Side-chain substitutions in a nanobody against an ArsR family regulator

The target is a DNA-binding transcriptional regulator of the ArsR family, from Actinomycetes.

Target sequence: MSVDAVLGALADPTRRELLDVLAELGQASATTLGARLPVTRQAVMKHLLVLEQAGLVSSWRAGRQVLYQVESGPLEGASRYLSGLASSWDRRLAMLKRVAEQ

Starting nanobody, numbered sequentially along the chain: QVQLVESGGGLVQAGGSLKVSCAASGRTFSTYDMAWFRQAPGKEREFVSGINRNGRTYYADSVKGRFTISRDNTKNTVSLQMDSLKPEDTAVYYCAAVSAARVWGSGPDDYDYWGQGTQVTVSS

A model of the two together, with the target as the first chain:
């Protein structure tokens, strides 16, 4: 999964709240998530699709129920990307400071 | 498309251990969710264990604590380590796969690709 897909999926505050609720519950149906969020079940399904396409959520069919859960791997990948970006900026600023003091 | 080949079945005494393996052909193995099912004579094919593309595992209640599923995406294999075997574990064990485009689950209809099976026989 690309960092772009992860960051795009996380840009929506409803999707972030959905992830927080899902992580709290461990595993949940779309119906259960709809009861916890101020959106329709249909909207929950659309958000879950985006999250699943980004790899942040996976699903499992238990009989007639589909249960969803968070996946931390792509989030950890995005975190490493952002930390690397911040470090790169710090190195460039430190270099500029050294040049300016000479 | 993926092709699945099971191996490692055989005869074992009750209380013993056996490991069955499933080799998958194709470069897309890492994007498949995988499962083991089993079928005893005269019974329906039943879910045993599953492992998704991210390594999350599920087990039927009847095998929890005795069976361990694992996958190796570099070797394109999924394995089932079966410990403390009982005569009721006697069955043909099938490897099954489904692509990321479908919902992964405990039902046989949730899977698109199947191996030919490997016999496991547990004697008392």
């Amino acid at each position: 999964m690309s960092v772009d897909a992860v960051l795009g999926a996380l840009a929506d505050p409803t999707r972030r709240e959905l992830l927080d609720v899902l992580a709290e519950l461990g595993q949940a149906s779309a119906t259960t998530l709809g009861a916890r969020l101020p959106v329709t079940r249909q909207a929950v399904m659309k958000h879950l699709l985006v999250l699943e396409q980004a790899g942040l959520v996976s699903s499992w069919r238990a009989g007639r129920q589909v249960l969803y859960q968070v996946e931390s791997g792509p989030l950890e990948g995005a975190s490493r990307y952002l930390s690397g970006l911040a470090s790169s900026w710090d190195r460039r600023l430190a270099m500029l400071k050294r040049v300016a003091e000479q | 498309q993926v092709q699945l080949v099971e191996s490692g079945g055989g005869l074992v005494q009750a209380g013993g251990s056996l490991k069955v393996s499933c080799a998958a052909s194709g470069r897309t193995f890492s994007t498949y969710d995988m499962a083991w099912f089993r079928q005893a004579p005269g019974k329906e094919r039943e879910f045993v264990s599953g492992i998704n593309r991210n390594g999350r595992t599920y087990y039927a209640d009847s095998v929890k604590g005795r069976f361990t599923i694992s996958r190796d995406n570099t070797k394109n294999t999924v394995s089932l380590q079966m410990d403390s075997l009982k005569p009721e574990d006697t069955a043909v064990y099938y490897c099954a796969a489904v692509s990321a485009a479908r919902v992964w689950g405990s039902g046989p209809d949730d899977y698109d690709y199947w191996g030919q099976g490997t016999q496991v026989t547990v004697s008392s």

All structures and binding changes described here are computational predictions, not experimental observations.

1. Variant p.Ala100Ser has a predicted target affinity similar to that of its parent, the starting nanobody. The substitution adds a hydroxyl to a small side chain in CDR3. Neither sequence settles into a reliable position on the target, so there are no contacts to compare. The parent is kept.

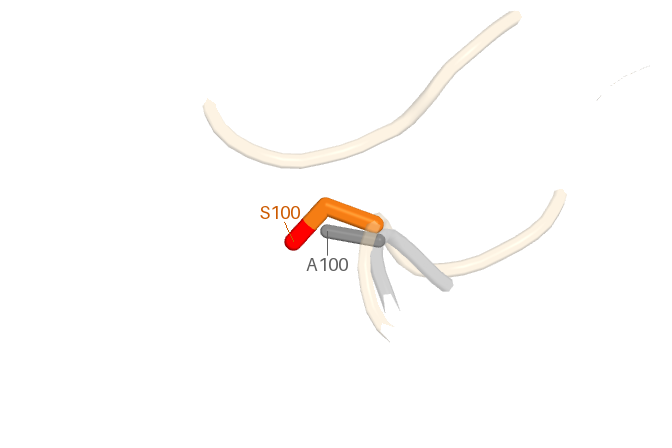
The p.Ala100Ser site, with no target residue near enough to draw; close-ups show the old side chain in gray, the new one in orange and target residues in blue. Throughout, dashed lines are the polar contacts of just the one model drawn; a bond that most other predictions lack is treated as absent in the text.

2. The p.Trp104Arg + p.Gly105Leu + p.Asp110Glu variant shows reduced predicted binding. Within CDR3, an aromatic ring becomes a positive charge, a flexible glycine gains a side chain, and an acid grows longer. The binding mode is uncertain before and after, and the loss cannot be assigned to any one substitution. None is retained.

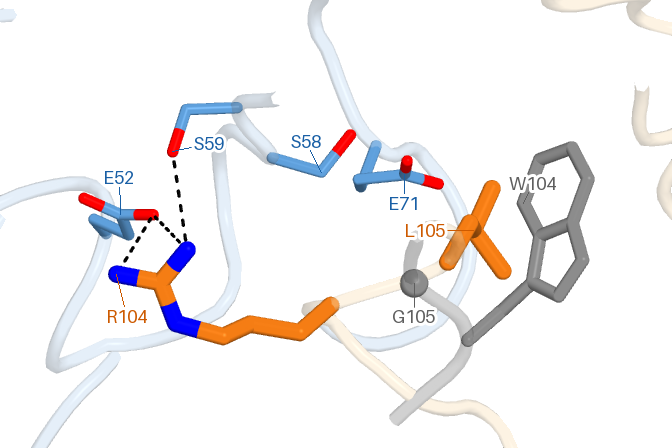
p.Trp104Arg + p.Gly105Leu near target Glu52, Ser58, Ser59 and Glu71, with the old binder laid onto the new pose.

3. Per the model, p.Asp110Asn probably impairs recognition of the target. Asparagine keeps the size of this CDR3 aspartate but removes its negative charge. That suggests the charge is useful, although without a dependable complex no contact can confirm it. Asp110 stays.

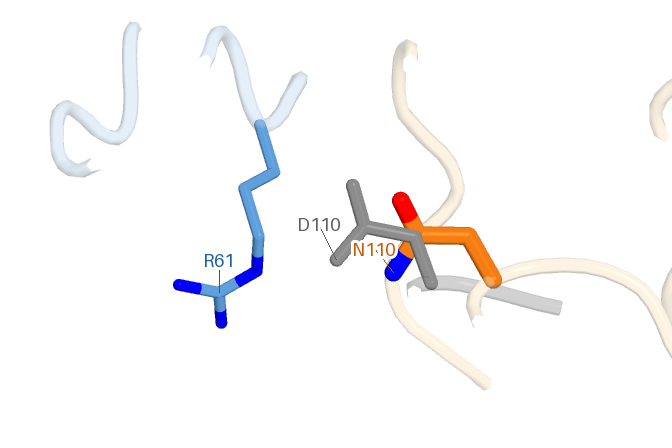
p.Asp110Asn with target Arg61.

4. p.Asn54Phe + p.Ala100Ser + p.Ala101Tyr, applied to this binder, is predicted to yield a tighter binder. A well-defined complex now appears. In CDR2, Phe54 lies against target Gly55, Ser58, Glu71 and Pro74, while Ser100 and Tyr101 in CDR3 make no persistent contact. Glycine and proline offer a surface on which a flat, nonpolar ring can rest, so Phe54 is a plausible source of the gain. It is not tested alone, however, and the CDR3 substitutions could help by shaping their loop. This variant becomes the parent.

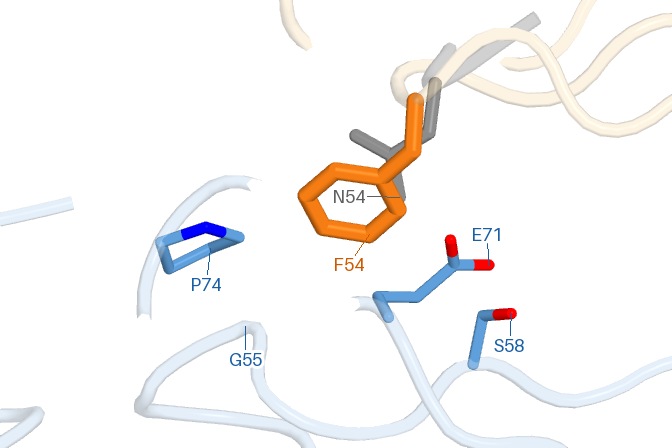
p.Asn54Phe with target Gly55, Ser58, Glu71 and Pro74.

5. Variant p.Arg53Phe + p.Tyr58Trp has a much lower predicted affinity than the parent. Both positions belong to CDR2. In the parent, Arg53 rests against target Met1, and Tyr58 packs against target Trp60 while hydrogen bonding to target Gln69. The variant gives up a charge and a hydroxyl for more aromatic bulk, and the model can no longer place it with confidence. Either substitution could be responsible, and the parent is kept.

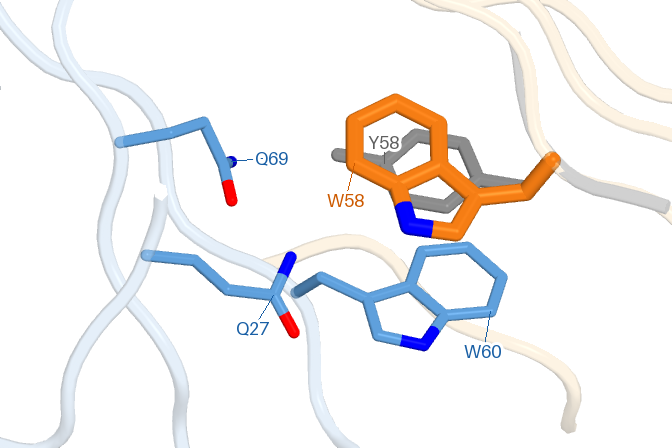
p.Tyr58Trp with target Gln27, Trp60 and Gln69.

6. The p.Tyr58Trp variant shows sharply reduced predicted binding. This substitution is enough by itself to lose the defined complex. Tryptophan could in principle pack against target Trp60, but it is larger than tyrosine and lacks the hydroxyl that can bond to target Gln69. The inference is that these particular surroundings do not accommodate the exchange. Tyr58 stays.

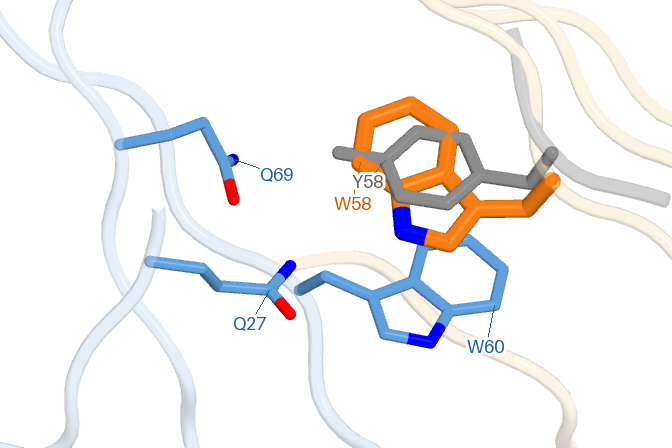
p.Tyr58Trp with target Gln27, Trp60 and Gln69.

7. Per the model, p.Arg53Phe probably impairs recognition severely. Here too, a single substitution leaves the binder without a reliable pose. Phenylalanine would seem a reasonable partner for target Met1, which Arg53 touches, so the known contact does not explain the loss. A rigid ring may simply fit this parent less well than a flexible chain. Arg53 stays.

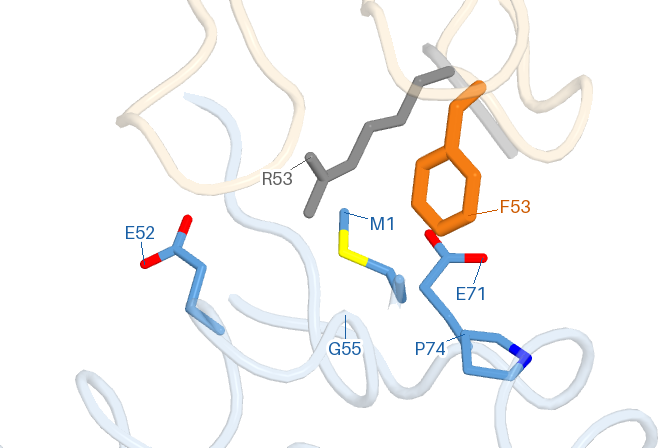
p.Arg53Phe with target Met1, Glu52, Gly55, Glu71 and Pro74.

8. p.Arg53Phe + p.Arg56Lys + p.Tyr58Trp, applied to this binder, is expected to yield a far looser binder. The additional CDR2 site, Arg56, packs against target Gln69, hydrogen bonds to the backbone of target Val70 and forms a salt bridge with target Glu71. The variant has no well-defined complex. Since the other two substitutions are each damaging on this parent, we learn only that lysine does not rescue them. The parent is unchanged.

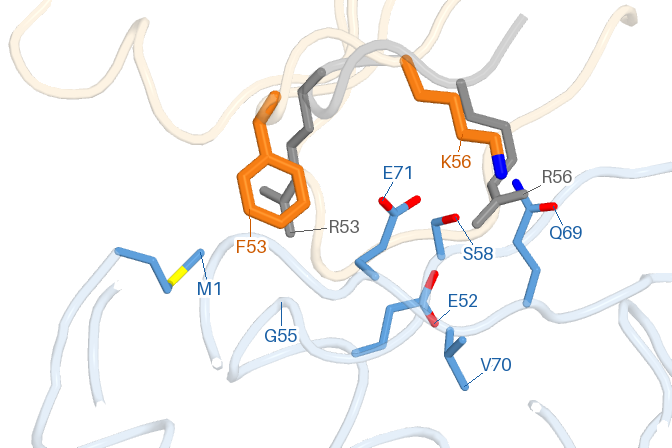
p.Arg56Lys + p.Arg53Phe with target Met1, Glu52, Gly55, Ser58, Gln69, Val70 and Glu71.

9. For variant p.Arg56Lys, predicted affinity is far below the parent's. Lysine preserves the positive charge, yet the binding mode becomes uncertain. Arginine's flat guanidinium group can donate hydrogen bonds in several directions, and a lysine amine may be unable to serve the target's Val70 backbone and Glu71 together. Matching the charge is evidently not sufficient, and Arg56 stays.

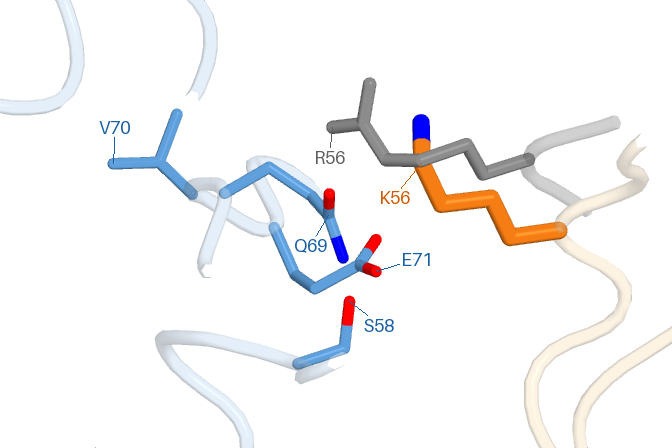
p.Arg56Lys with target Ser58, Gln69, Val70 and Glu71.

10. The p.Tyr58Trp + p.Trp104Met variant shows improved predicted binding. Trp58 keeps the packing against target Trp60 and gives up the hydrogen bond to target Gln69. In CDR3, Met104 also packs against Trp60 and preserves the main-chain hydrogen bond with target Arg61, though the old tryptophan's bond to the target Ser59 backbone is gone. Binder Val103 gains contact with target Ser59 and Trp60. Meanwhile, binder Asn52 loses its hydrogen bonds to target Ser58 and Glu71, and Phe54 leaves target Ser58.

Recall that p.Tyr58Trp alone is strongly unfavorable. Positions 58 and 104 both touch target Trp60, so a slim, flexible methionine at one may make room for a larger ring at the other. Whether Met104 would help without Trp58 is untested. The pair is carried forward in the new parent.

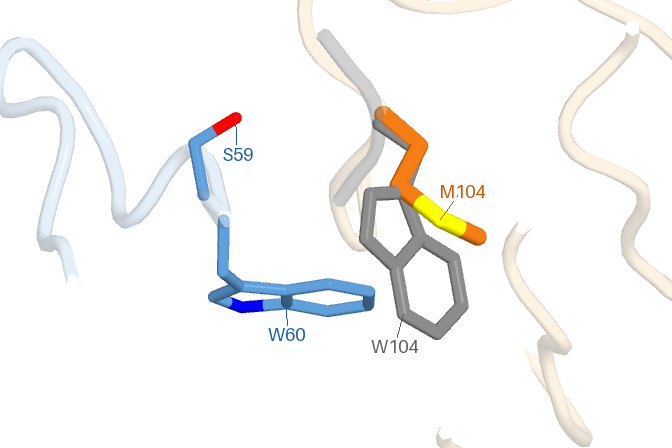
p.Trp104Met with target Ser59 and Trp60.

11. Per the model, p.Asp110Gly probably weakens recognition of the target. Asp110 forms a salt bridge with target Arg61, whereas glycine makes no lasting contact and may also loosen CDR3. Together with the earlier loss for asparagine, this points to a need for negative charge opposite Arg61. Asp110 is retained.

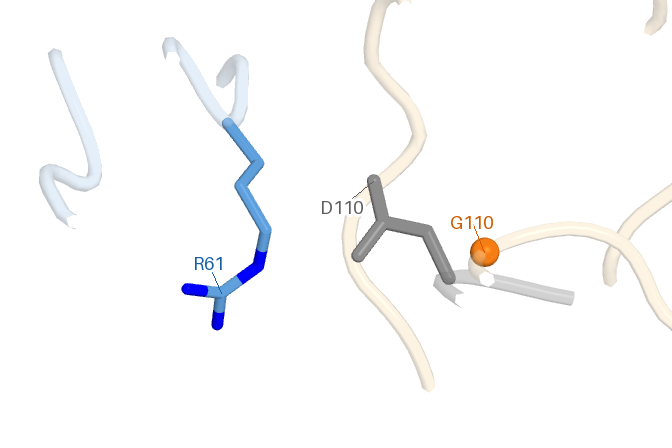
p.Asp110Gly with target Arg61.

12. p.Met104Phe + p.Tyr111Phe, applied to this binder, yields a much looser binder in the prediction. In the parent's CDR3, Met104 sits against target Trp60 and bonds through its backbone to target Arg61, while Tyr111 only grazes Trp60. The variant cannot be placed reliably. A ring at 104 may bring back crowding around Trp60, but the missing hydroxyl at 111 could matter too. Neither substitution is kept.

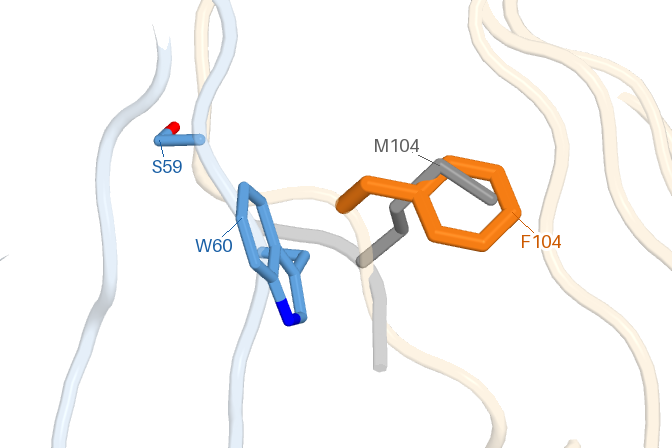
p.Met104Phe with target Ser59 and Trp60.

13. Variant p.Asp33Asn has a higher predicted affinity than the parent. Neither residue at this CDR1 position makes a sustained contact with the target, and the gains appear elsewhere. Binder Trp58 now packs against target Ser58. The backbone of binder Ser100 hydrogen bonds to Gln53 in a target helix, and binder Tyr101 packs against the same glutamine. The effect is presumably indirect: removing the charge may let the neighboring loops settle closer to the target. Asn33 joins the parent.

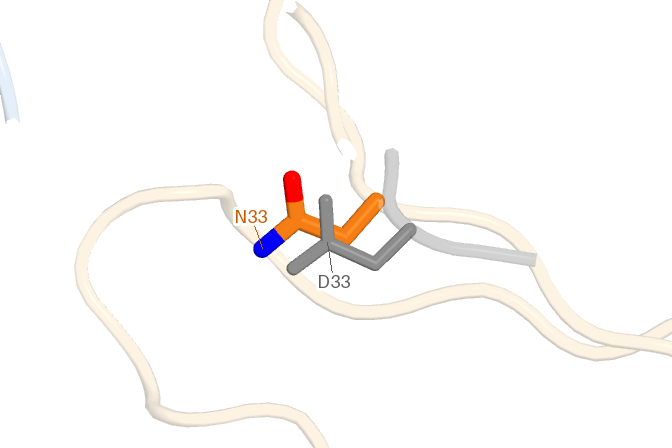
The p.Asp33Asn site, with no target residue near enough to draw.

14. The p.Asn52Leu variant shows greatly reduced predicted binding. Asn52, in CDR2, only brushes target Ser58, yet with leucine the defined complex disappears. So slight a contact does not account for the result. The small polar amide may support the shape of CDR2, or occupy a space unsuited to a branched hydrocarbon. Asn52 stays.

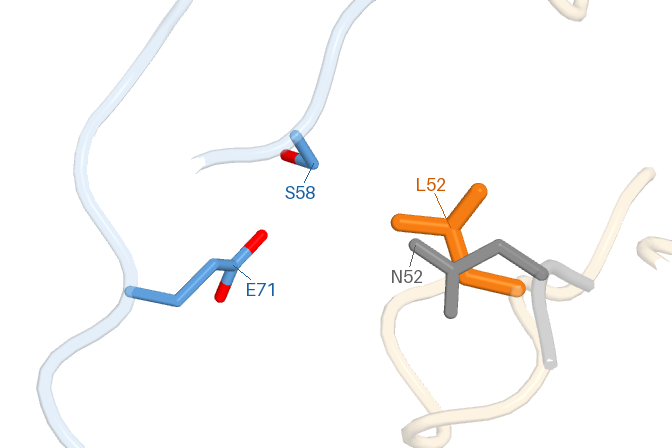
p.Asn52Leu with target Ser58 and Glu71.

15. Per the model, p.Arg56Thr probably leaves recognition of the target intact. In this parent, Arg56 packs against target Gln69 and Glu71 and forms a salt bridge with the latter. Threonine loses the reach to Gln69 but still touches Glu71, with a hydrogen bond in place of the salt bridge. A neutral residue thus serves where lysine, on an earlier parent, does not, which suggests that a well-placed donor matters more than charge. With no clear gain, Arg56 is kept.

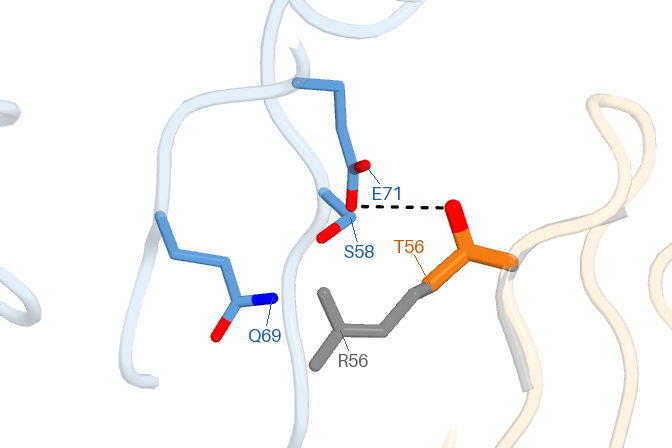
p.Arg56Thr with target Ser58, Gln69 and Glu71.

16. p.Arg53Phe, applied to this binder, is predicted to yield a tighter binder. Arg53 here makes only glancing contact with target Gln53. Phe53 packs against target Met1, Glu52 and Gln53, and neighboring binder Phe54 gains contact with target Ser58 and Glu71. The ring can plausibly cover the methionine and the nonpolar stems of the two polar side chains. The same substitution is strongly unfavorable in variant 7, but the parent has since acquired Asn33, Trp58 and Met104, which may seat CDR2 so that the ring fits. Phe53 is carried forward.

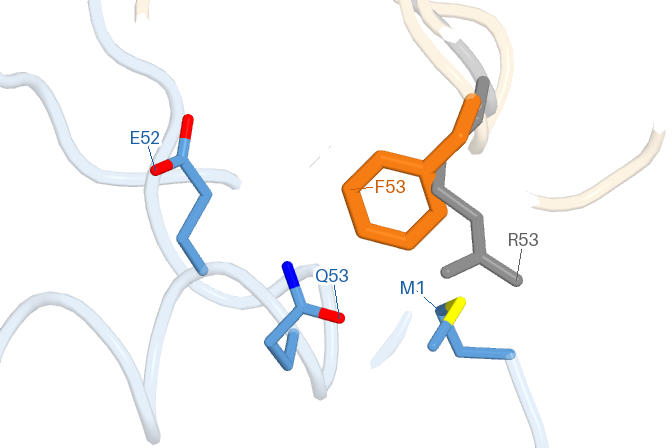
p.Arg53Phe with target Met1, Glu52 and Gln53.

17. For variant p.Met104Tyr, predicted affinity is much lower than the parent's. Tyrosine retains the packing against target Trp60 and the main-chain hydrogen bond with target Arg61, and binder Tyr101 even gains a hydrogen bond to target Gln53. However, binder Val103 loses its packing against target Ser59 and Trp60. The ring appears to hold its own contacts at its neighbor's expense. This fits the other variants that combine Trp58 with an aromatic residue at 104, all of which fare badly. Met104 stays.

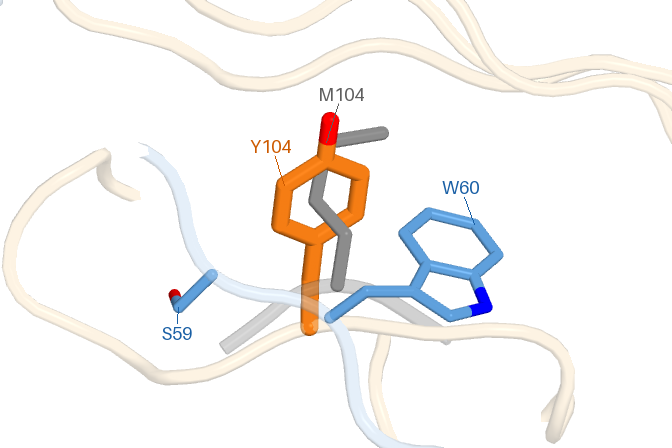
p.Met104Tyr with target Ser59 and Trp60.

18. The p.Val103Ile variant shows essentially unchanged predicted binding. At this CDR3 position, valine and isoleucine both pack against target Ser59, Trp60, Arg61 and Val66. The site seems to tolerate the extra carbon without profiting from it, and Val103 is kept.

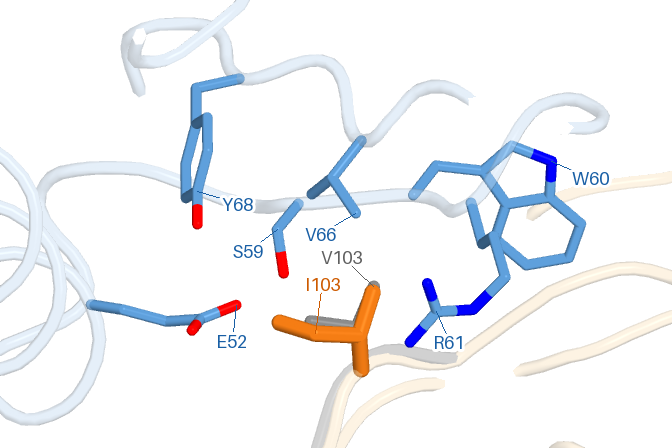
p.Val103Ile with target Glu52, Ser59, Trp60, Arg61, Val66 and Tyr68.

The best design overall is variant 16, which differs from the start by p.Asp33Asn + p.Arg53Phe + p.Asn54Phe + p.Tyr58Trp + p.Ala100Ser + p.Ala101Tyr + p.Trp104Met. It is predicted to bind far better than the starting nanobody, and its interface is modelled with confidence.

Final sequence: QVQLVESGGGLVQAGGSLKVSCAASGRTFSTYNMAWFRQAPGKEREFVSGINFFGRTWYADSVKGRFTISRDNTKNTVSLQMDSLKPEDTAVYYCAAVSSYRVMGSGPDDYDYWGQGTQVTVSS

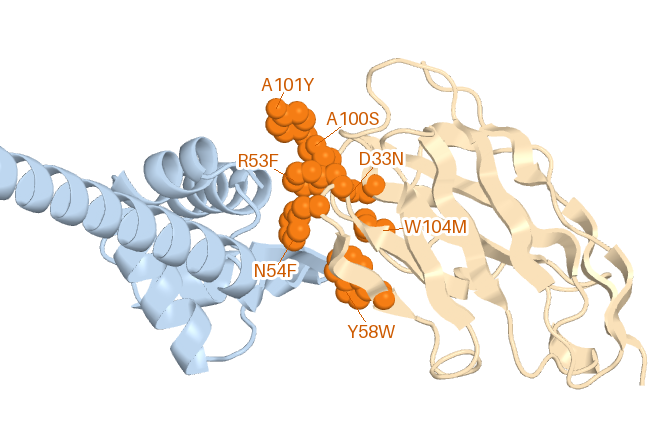
The final complex, with the target in pale blue, the binder in pale orange and the side chains that differ from the start as orange spheres.

The predictions favor a binder that surrounds Trp60 on the target's strand with nonpolar side chains. Framework Phe47, Trp58 in CDR2, and Val103 and Met104 in CDR3 all meet this residue. The preferred arrangement pairs a large ring at 58 with a slim, flexible chain at 104, whose backbone bonds to target Arg61, and has valine or isoleucine at 103. Beside this patch, aromatic rings at binder positions 53 and 54 cover the target surface formed by Met1, Glu52, Gln53, Gly55, Ser58 and Glu71. Binder Tyr101 rests on the target helix at Leu49 and Gln53, and Ser100 hydrogen bonds to that glutamine.

Among the polar positions, the predictions favor an aspartate at 110 opposite target Arg61, arginine or threonine at 56 opposite target Glu71, and asparagine at 33 and 52. They disfavor an aromatic residue at 104 alongside Trp58, loss of the charge at 110, leucine at 52 and, on the parent tested, lysine at 56. These preferences depend on context: Trp58 and Phe53 are favored only once other positions have changed, so a substitution rejected on one parent may deserve another test on the next.